# Editing a minibinder against a BadM/Rrf2 family regulator

The binder covers a largely helical surface of a bacterial BadM/Rrf2 family transcriptional regulator, where aromatic side chains lie among charged and polar ones, along with the target's N-terminal loop. Every structure and effect on binding described here is computed, not measured.

Target sequence: MKVLTKNTDYAIRALLALAAEKGSYLSAKAIASGQDIPYQFLRRLLQEMIRHNLIVSKEGARGGFMLEKDPDAITVTQLIEIFQGKVQVSECMFRKQICGNRSRCVLRHEIMRIEQVVQSEFEKVTIGKLLRDLEAANRK

Starting binder, a 71-residue minibinder: GEEKKRLRKELNNVQDKVFMINLKIDYESELHDALYNLLADPRMDDFLENASEEELREEIEIWKRILKAIQ

Predicted structure:
């Protein structure tokens, strides 16, 4: 079971790089090399981030990409939904079939509760929090 | 020249479509992983810069066949 795909992982890395530059534009090439992300793949991730209003772009020699949204407003849950889909702990939607014909399968209820807990924990993790954790780690 | 620019744009457009479909494919599947490996190939930059028109056309056709197979 994968909790985070490469899409989401790379998106988080790109957004951390942009958040660290505080109101400056970074080129796609600088982000790709600095975060070890394949360049053509990063370009597509950046376009999707523009579509979701996470970043802005500017053309020209001093152009590139810049964070538009407050880093503390960008949750890991939002990024999962954009880049991989809803968080699913298991294939619970097929468990009606496994639980027989019972619509009251108690196991499915508990799996759905667990999925909600996982989602709520990811809602607590923001790009801003990750940046502060990274900066604290680098000082030591 | 201009024809290589057009071919690179056409290739990019097909790859963009494959990328958008792969966002919705079951991320635990082998298909998701295979498409990720194709989309994230680090050699693509050198290919785009150095490929002939014929090589670009061949690559476009490969990606069109991939796109058709996953739609």
């Amino acid at each position: 079971m994968k909790v985070l795909t490469k899409n989401t992982d790379y998106a988080i890395r790109a957004l951390l790089a942009l958040a660290a530059e505080k109101g400056s534009y970074l080129s796609a090439k600088a982000i790709a090399s600095g975060q070890d992300i394949p360049y053509q793949f990063l370009r597509r991730l950046l376009q999707e981030m523009i579509r979701h209003n996470l970043i802005v772009s500017k053309e020209g020699a001093r152009g590139g990409f810049m964070l538009e949204k407050d880093p503390d407003a960008i949750t890991v849950t939002q990024l999962i939904e954009i880049f991989q889909g809803k968080v699913q702990v298991s294939e619970c939607m097929f468990r009606k079939q496994i639980c027989g014909n019972r619509s009251r399968c108690v196991l499915r209820h508990e799996i759905m509760r667990i999925e909600q807990v996982v989602q709520s924990e990811f809602e607590k993790v923001t790009i801003g929090k990750l940046l502060r954790d990274l900066e604290a780690a680098n000082r030591k | 020249g201009e024809e290589k620019k057009r071919l690179r744009k056409e290739l990019n457009n097909v790859q963009d479509k494959v990328f958008m479909i792969n966002l919705k494919i079951d991320y635990e599947s082998e298909l998701h992983d295979a498409l990720y490996n194709l989309l994230a190939d680090p050699r693509m930059d050198d290919f785009l810069e150095n490929a002939s028109e014929e090589e670009l056309r061949e690559e476009i056709e490969i990606w069109k066949r991939i796109l058709k197979a996953i739609q």

Each mutant carries one edit to the binder and is compared with the baseline, the best design up to that point.

## M44F

Is M44F predicted to help or harm binding?

Result: It harms it. Met44, in the binder's third helix, rests against target Gln40. With phenylalanine, the model cannot place the binder reliably. A rigid ring may fit less easily here than a flexible chain.

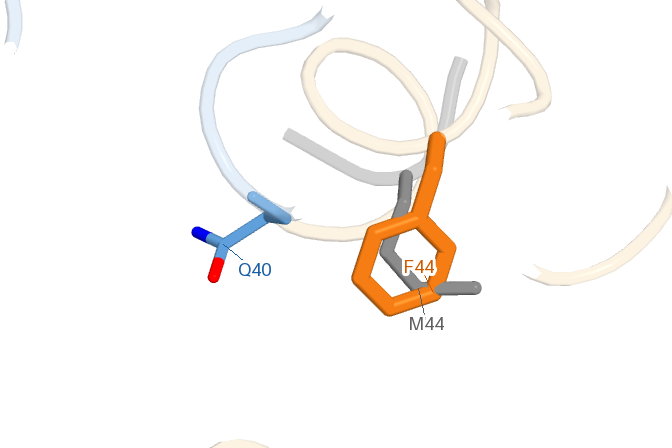
M44F is shown near target Gln40, with the old side chain gray, the new one orange and target residues blue. Only one of the repeated predictions is pictured each time, with dashes for its possible hydrogen bonds; some don't hold up in repeat predictions, and the text doesn't count them.

## E28Q

How should the E28Q mutant rank against the baseline in predicted binding?

Result: Above it, and E28Q joins the baseline. Glu28, in the loop after the binder's first helix, only grazes target Met1 and Lys2. Glutamine lies against Met1 and hydrogen-bonds to the Lys2 backbone, perhaps because its amide can donate a hydrogen bond where a carboxylate cannot. Elsewhere, binder Asp16 gains a salt bridge to target Arg43, while binder Ala40 and Met44 lose touch with target Pro38 and Gln40, respectively.

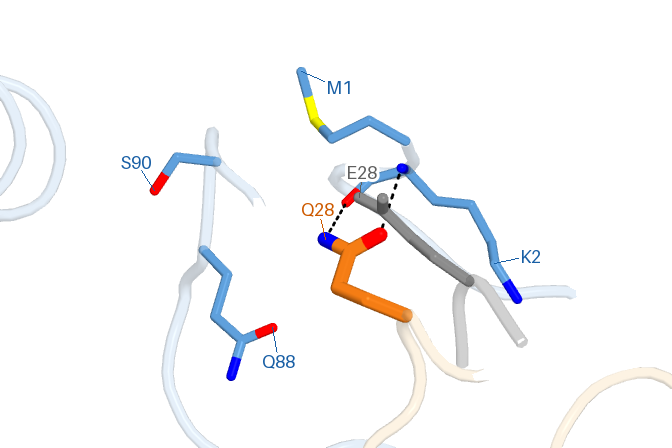
E28Q is shown with target Met1, Lys2, Gln88 and Ser90.

## Q28L

In the model, does Q28L tighten or loosen the complex?

Result: It loosens it greatly. Leucine has no amide to reproduce glutamine's hydrogen bond to the target's Lys2 backbone. No dependable pose emerges, so blaming that loss is an inference.

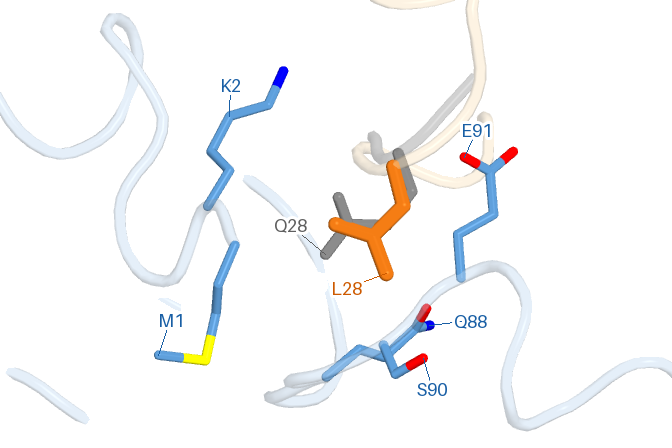
Q28L is shown with target Met1, Lys2, Gln88, Ser90 and Glu91.

## L23V

Is the L23V mutant expected to bind the target worse?

Result: Yes, worse. Leu23, in the binder's first helix, sits against target Glu48 and Phe83. The mutant's placement is uncertain, but valine may be too short to reach them, and it is generally less suited to helices.

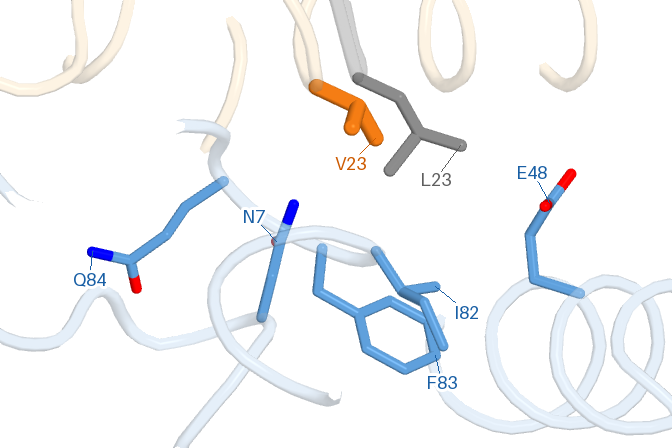
L23V is shown with target Asn7, Glu48, Ile82, Phe83 and Gln84.

## L39F

Does L39F damage the modelled interface?

Result: Yes, binding likely suffers. Leu39, in the binder's second helix, touches target Phe41. Phenylalanine keeps that contact and adds target Arg44, while binder Leu23 and Met44 pick up target Asn7 and Gln40. However, binder Asp16 loses its salt bridge to target Arg43, and binder Ala40 and Leu48 part from target Phe41 and Gln40. The larger ring seems to gain contact at its neighbors' expense.

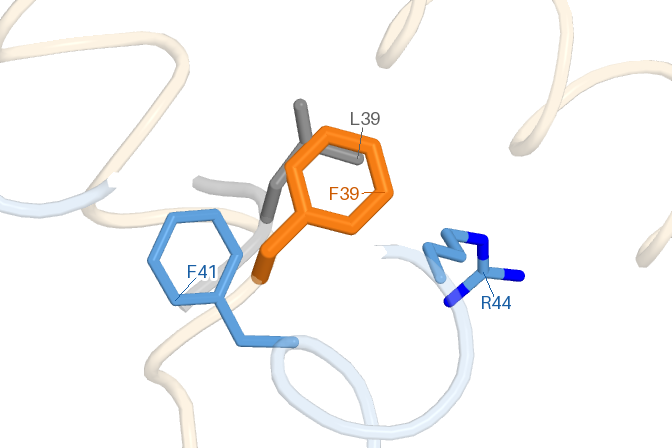
L39F is shown with target Phe41 and Arg44.

## D33P

Does the model suggest that D33P helps or harms binding?

Result: It harms it severely. Asp33, in the binder's second helix, forms a salt bridge with target Lys2. Proline removes the charge and can disrupt a helix. With no trustworthy structure for the mutant, these causes cannot be separated.

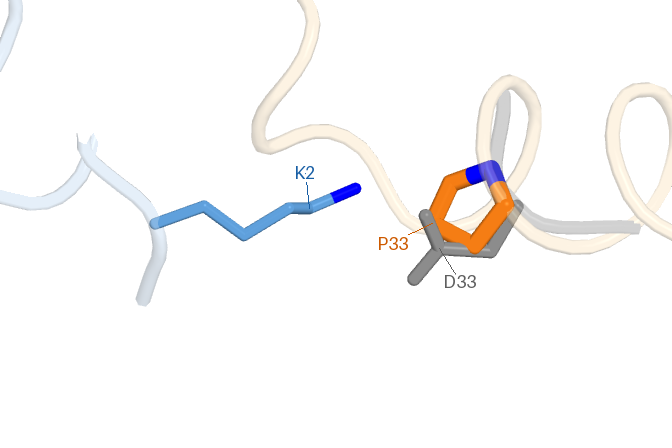
D33P is laid onto the earlier design's pose, beside target Lys2.

## Q28N

Where does the Q28N mutant stand against the baseline in predicted binding?

Result: Far below it. Asparagine keeps the amide but is one carbon shorter, which may put target Met1 and the Lys2 backbone out of reach. The model settles on no clear arrangement that could confirm this.

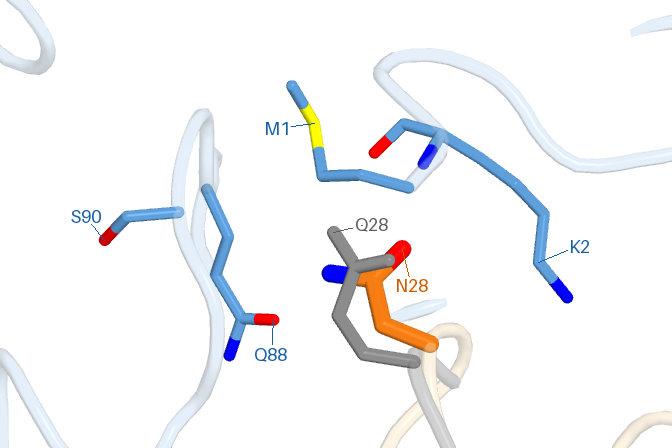
Q28N is laid onto the earlier design's pose, with target Met1, Lys2, Gln88 and Ser90.

## Q28M

Does Q28M make the computed complex tighter or looser?

Result: Looser. Methionine has roughly glutamine's reach but cannot donate a side-chain hydrogen bond to the target's Lys2 backbone, and the binder's position becomes uncertain. Together with asparagine, this suggests that both length and amide matter.

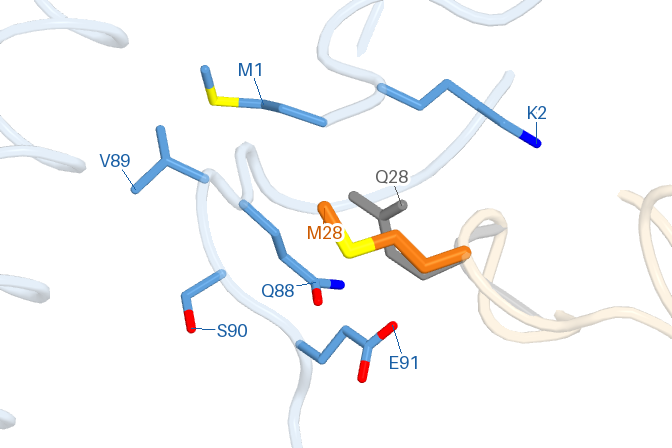
Q28M is shown with target Met1, Lys2 and Gln88 through Glu91.

## Y27E

Is Y27E predicted to weaken binding?

Result: Yes, by a wide margin. Tyr27, in the binder's loop, nestles against target Lys2, Thr5, Gln84 and Gln88. It hydrogen-bonds to Gln84 and the backbones of Lys86 and Gln88, and its own backbone bonds to Lys2. Glutamate yields no reliable pose, plausibly because it supplies neither the broad ring nor the hydroxyl donor.

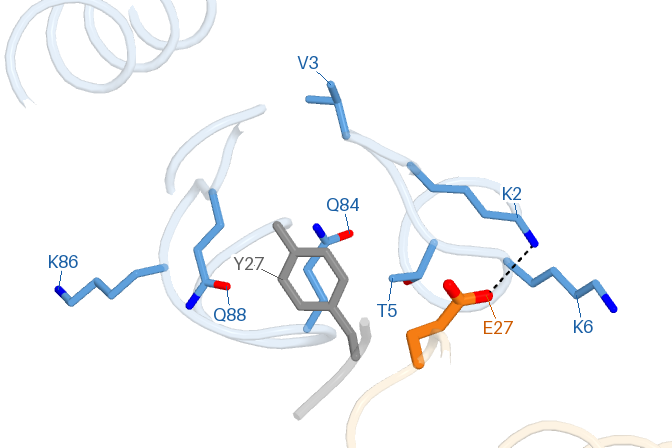
Y27E is shown with target Lys2, Val3, Thr5, Lys6, Gln84, Lys86 and Gln88.

## Y36F

Is Y36F expected to damage the interface?

Result: No, it likely benefits binding, and Y36F enters the baseline. Tyr36, in the binder's second helix, lies against target Lys6, Tyr10 and Phe41 and hydrogen-bonds to Tyr10. Phenylalanine gives up that bond but keeps the packing. Binder Asp45 also shifts its hydrogen bonding from the target's Gln40 side chain to the Tyr39 and Gln40 backbones. The hydroxyl's bond may not repay the cost of shedding water in this aromatic patch.

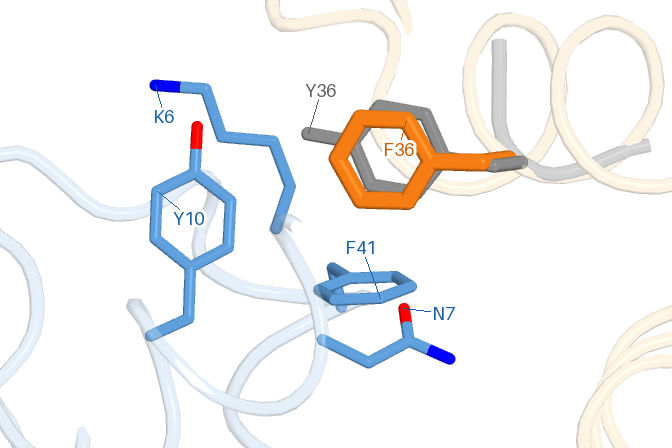
Y36F is shown with target Lys6, Asn7, Tyr10 and Phe41.

## D16V

By prediction, does D16V help binding or harm it?

Result: It does major harm. Asp16, in the binder's first helix, forms a salt bridge with target Arg44. Valine touches the arginine but cannot balance its charge, which probably explains much of the drop. Binder Tyr27 also loses its hydrogen bond to the target's Lys86 backbone.

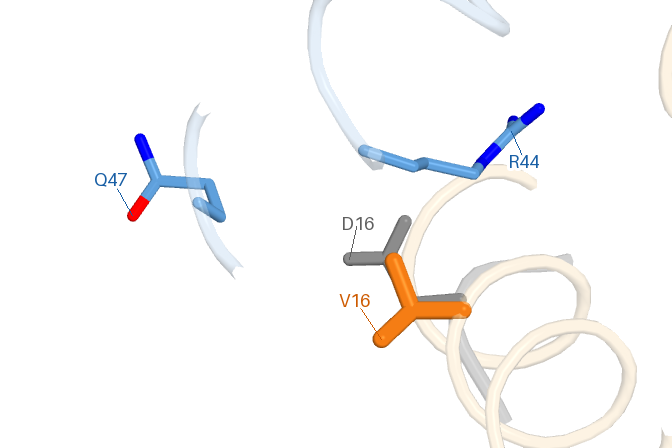
D16V is shown with target Arg44 and Gln47.

## Q28K

How does the Q28K mutant compare with the baseline in modelled binding?

Result: It falls far below. Glutamine contacts target Met1 and Lys2, whereas lysine turns to target Glu91 and hydrogen-bonds to the Ser90 backbone. Neighboring binder Tyr27 loses its bond to the target's Lys86 backbone and its contact with Gln88. The new partners apparently cannot replace the old ones.

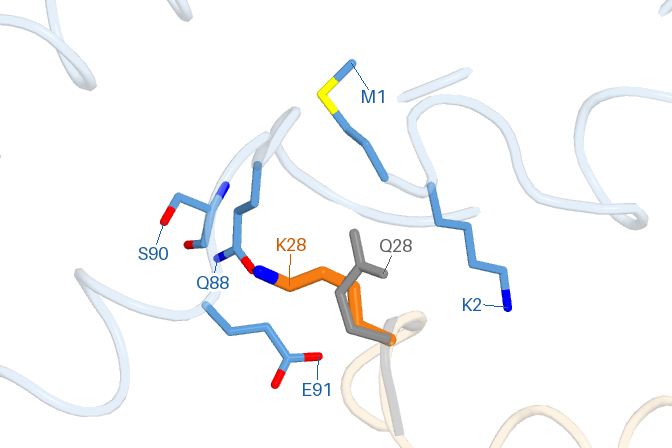
Q28K is shown with target Met1, Lys2, Gln88, Ser90 and Glu91.

## N22Y

In the model, does N22Y tighten or loosen the complex?

Result: It tightens it substantially, and N22Y is added to the baseline. Asn22, in the binder's first helix, has no lasting contact with the target. Tyrosine reaches target Asn7 and Phe41, packing against both and hydrogen-bonding to Asn7. It seems to fill unused space with a ring and a polar tip suited to those partners. Binder Asn12 also gains a hydrogen bond to target Arg43, binder Met44 meets target Gln40, and binder Asp45 trades its bonds to the target's backbone for one to the Gln40 side chain.

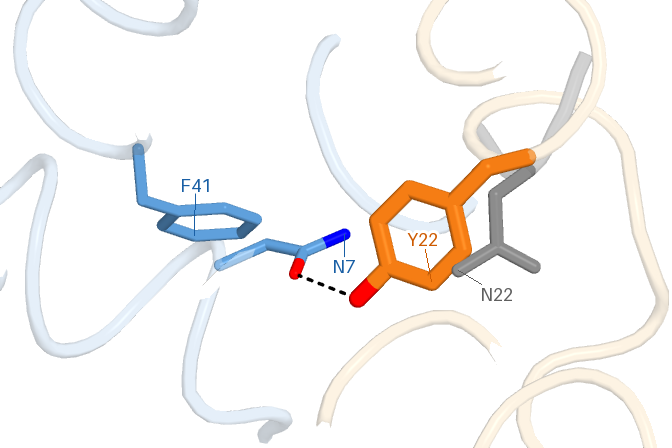
N22Y is shown with target Asn7 and Phe41.

## Y27F

Is the Y27F mutant expected to bind less well?

Result: Yes, less well. Phenylalanine preserves the packing against target Lys2, Thr5, Gln84 and Gln88, and its backbone hydrogen-bonds to Lys2. But tyrosine's bonds to the target's Lys86 and Gln88 backbones disappear. Unlike at binder position 36, the hydroxyl here appears to earn its place.

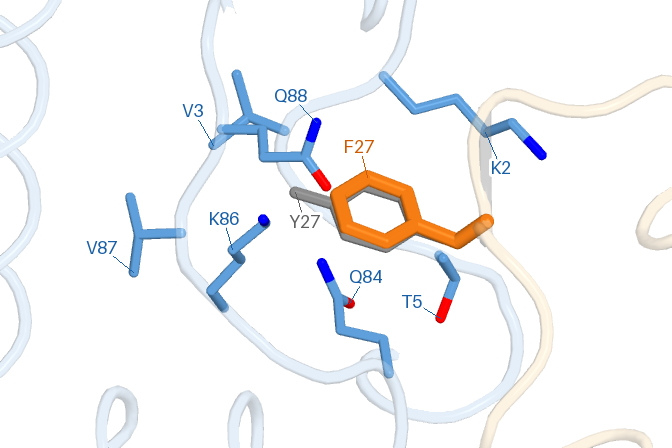
Y27F is shown with target Lys2, Val3, Thr5, Gln84, Lys86, Val87 and Gln88.

## A40W

Does A40W damage the predicted interface?

Result: Yes, binding likely suffers badly. Ala40, in the binder's second helix, touches target Phe41. Tryptophan adds target Tyr10, Ile37 and Pro38, but binder Tyr22 loses Phe41, and binder Asn12 loses its hydrogen bonds to target Arg43 and Arg44. The bulky ring probably pushes the first helix out of position.

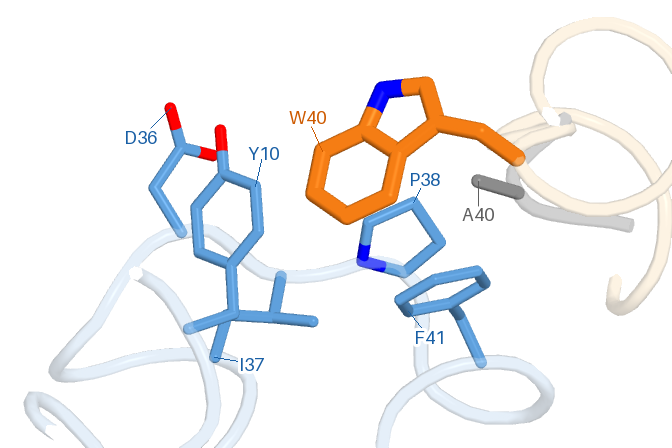
A40W is shown with target Tyr10, Asp36, Ile37, Pro38 and Phe41.

## Q15I

Is Q15I predicted to help or harm binding?

Result: Neither, really, so the baseline keeps glutamine. Gln15, in the binder's first helix, hydrogen-bonds to target Arg44, while isoleucine leans against the same residue. Packing may compensate for the lost bond, or the bond may contribute little.

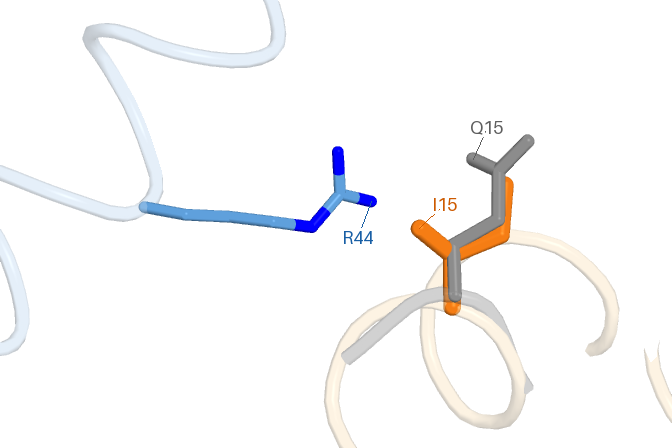
Q15I is shown with target Arg44.

## The final design

The best design overall carries E28Q, Y36F and N22Y. Its predicted binding is far better than that of the starting binder, and the model is confident of its interface.

Final sequence: GEEKKRLRKELNNVQDKVFMIYLKIDYQSELHDALFNLLADPRMDDFLENASEEELREEIEIWKRILKAIQ

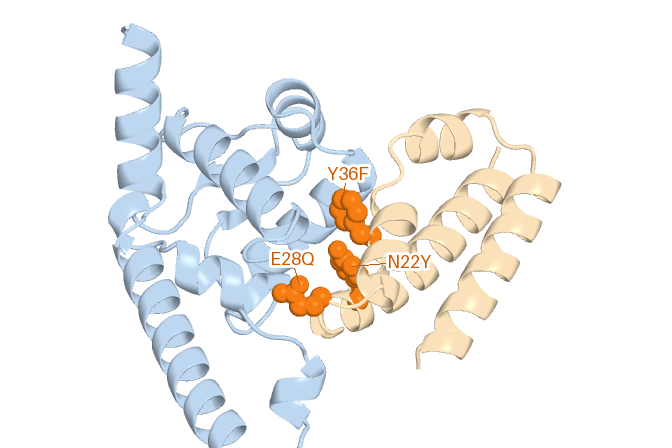
The whole final complex is shown with the target pale blue, the binder pale orange and the side chains that differ from the start as orange spheres.

## What this target wants from a binder

Around target Phe41, the predictions favor close packing without crowding: tyrosine at binder position 22, which also bonds to target Asn7, phenylalanine at 36, leucine at 39 and alanine at 40. Binder Phe19 sits here too but is untested. Nearby, they favor Leu23 against target Glu48 and Phe83, and Met44 against target Gln40.

At the target's N-terminus and the loop around its Lys86, the predictions favor binder Tyr27, with both ring and hydroxyl, and Gln28, which outperforms every alternative tried. Aspartate is preferred at binder positions 16 and 33, opposite target Arg44 and Lys2, while position 15 accepts glutamine or isoleucine.

The predictions argue against larger aromatic residues at binder positions 39, 40 and 44, a shorter side chain at 23, proline at 33, and losing the charge at 16 or the hydroxyl at 27. Added contacts appear most useful when they leave the rest of the interface well seated.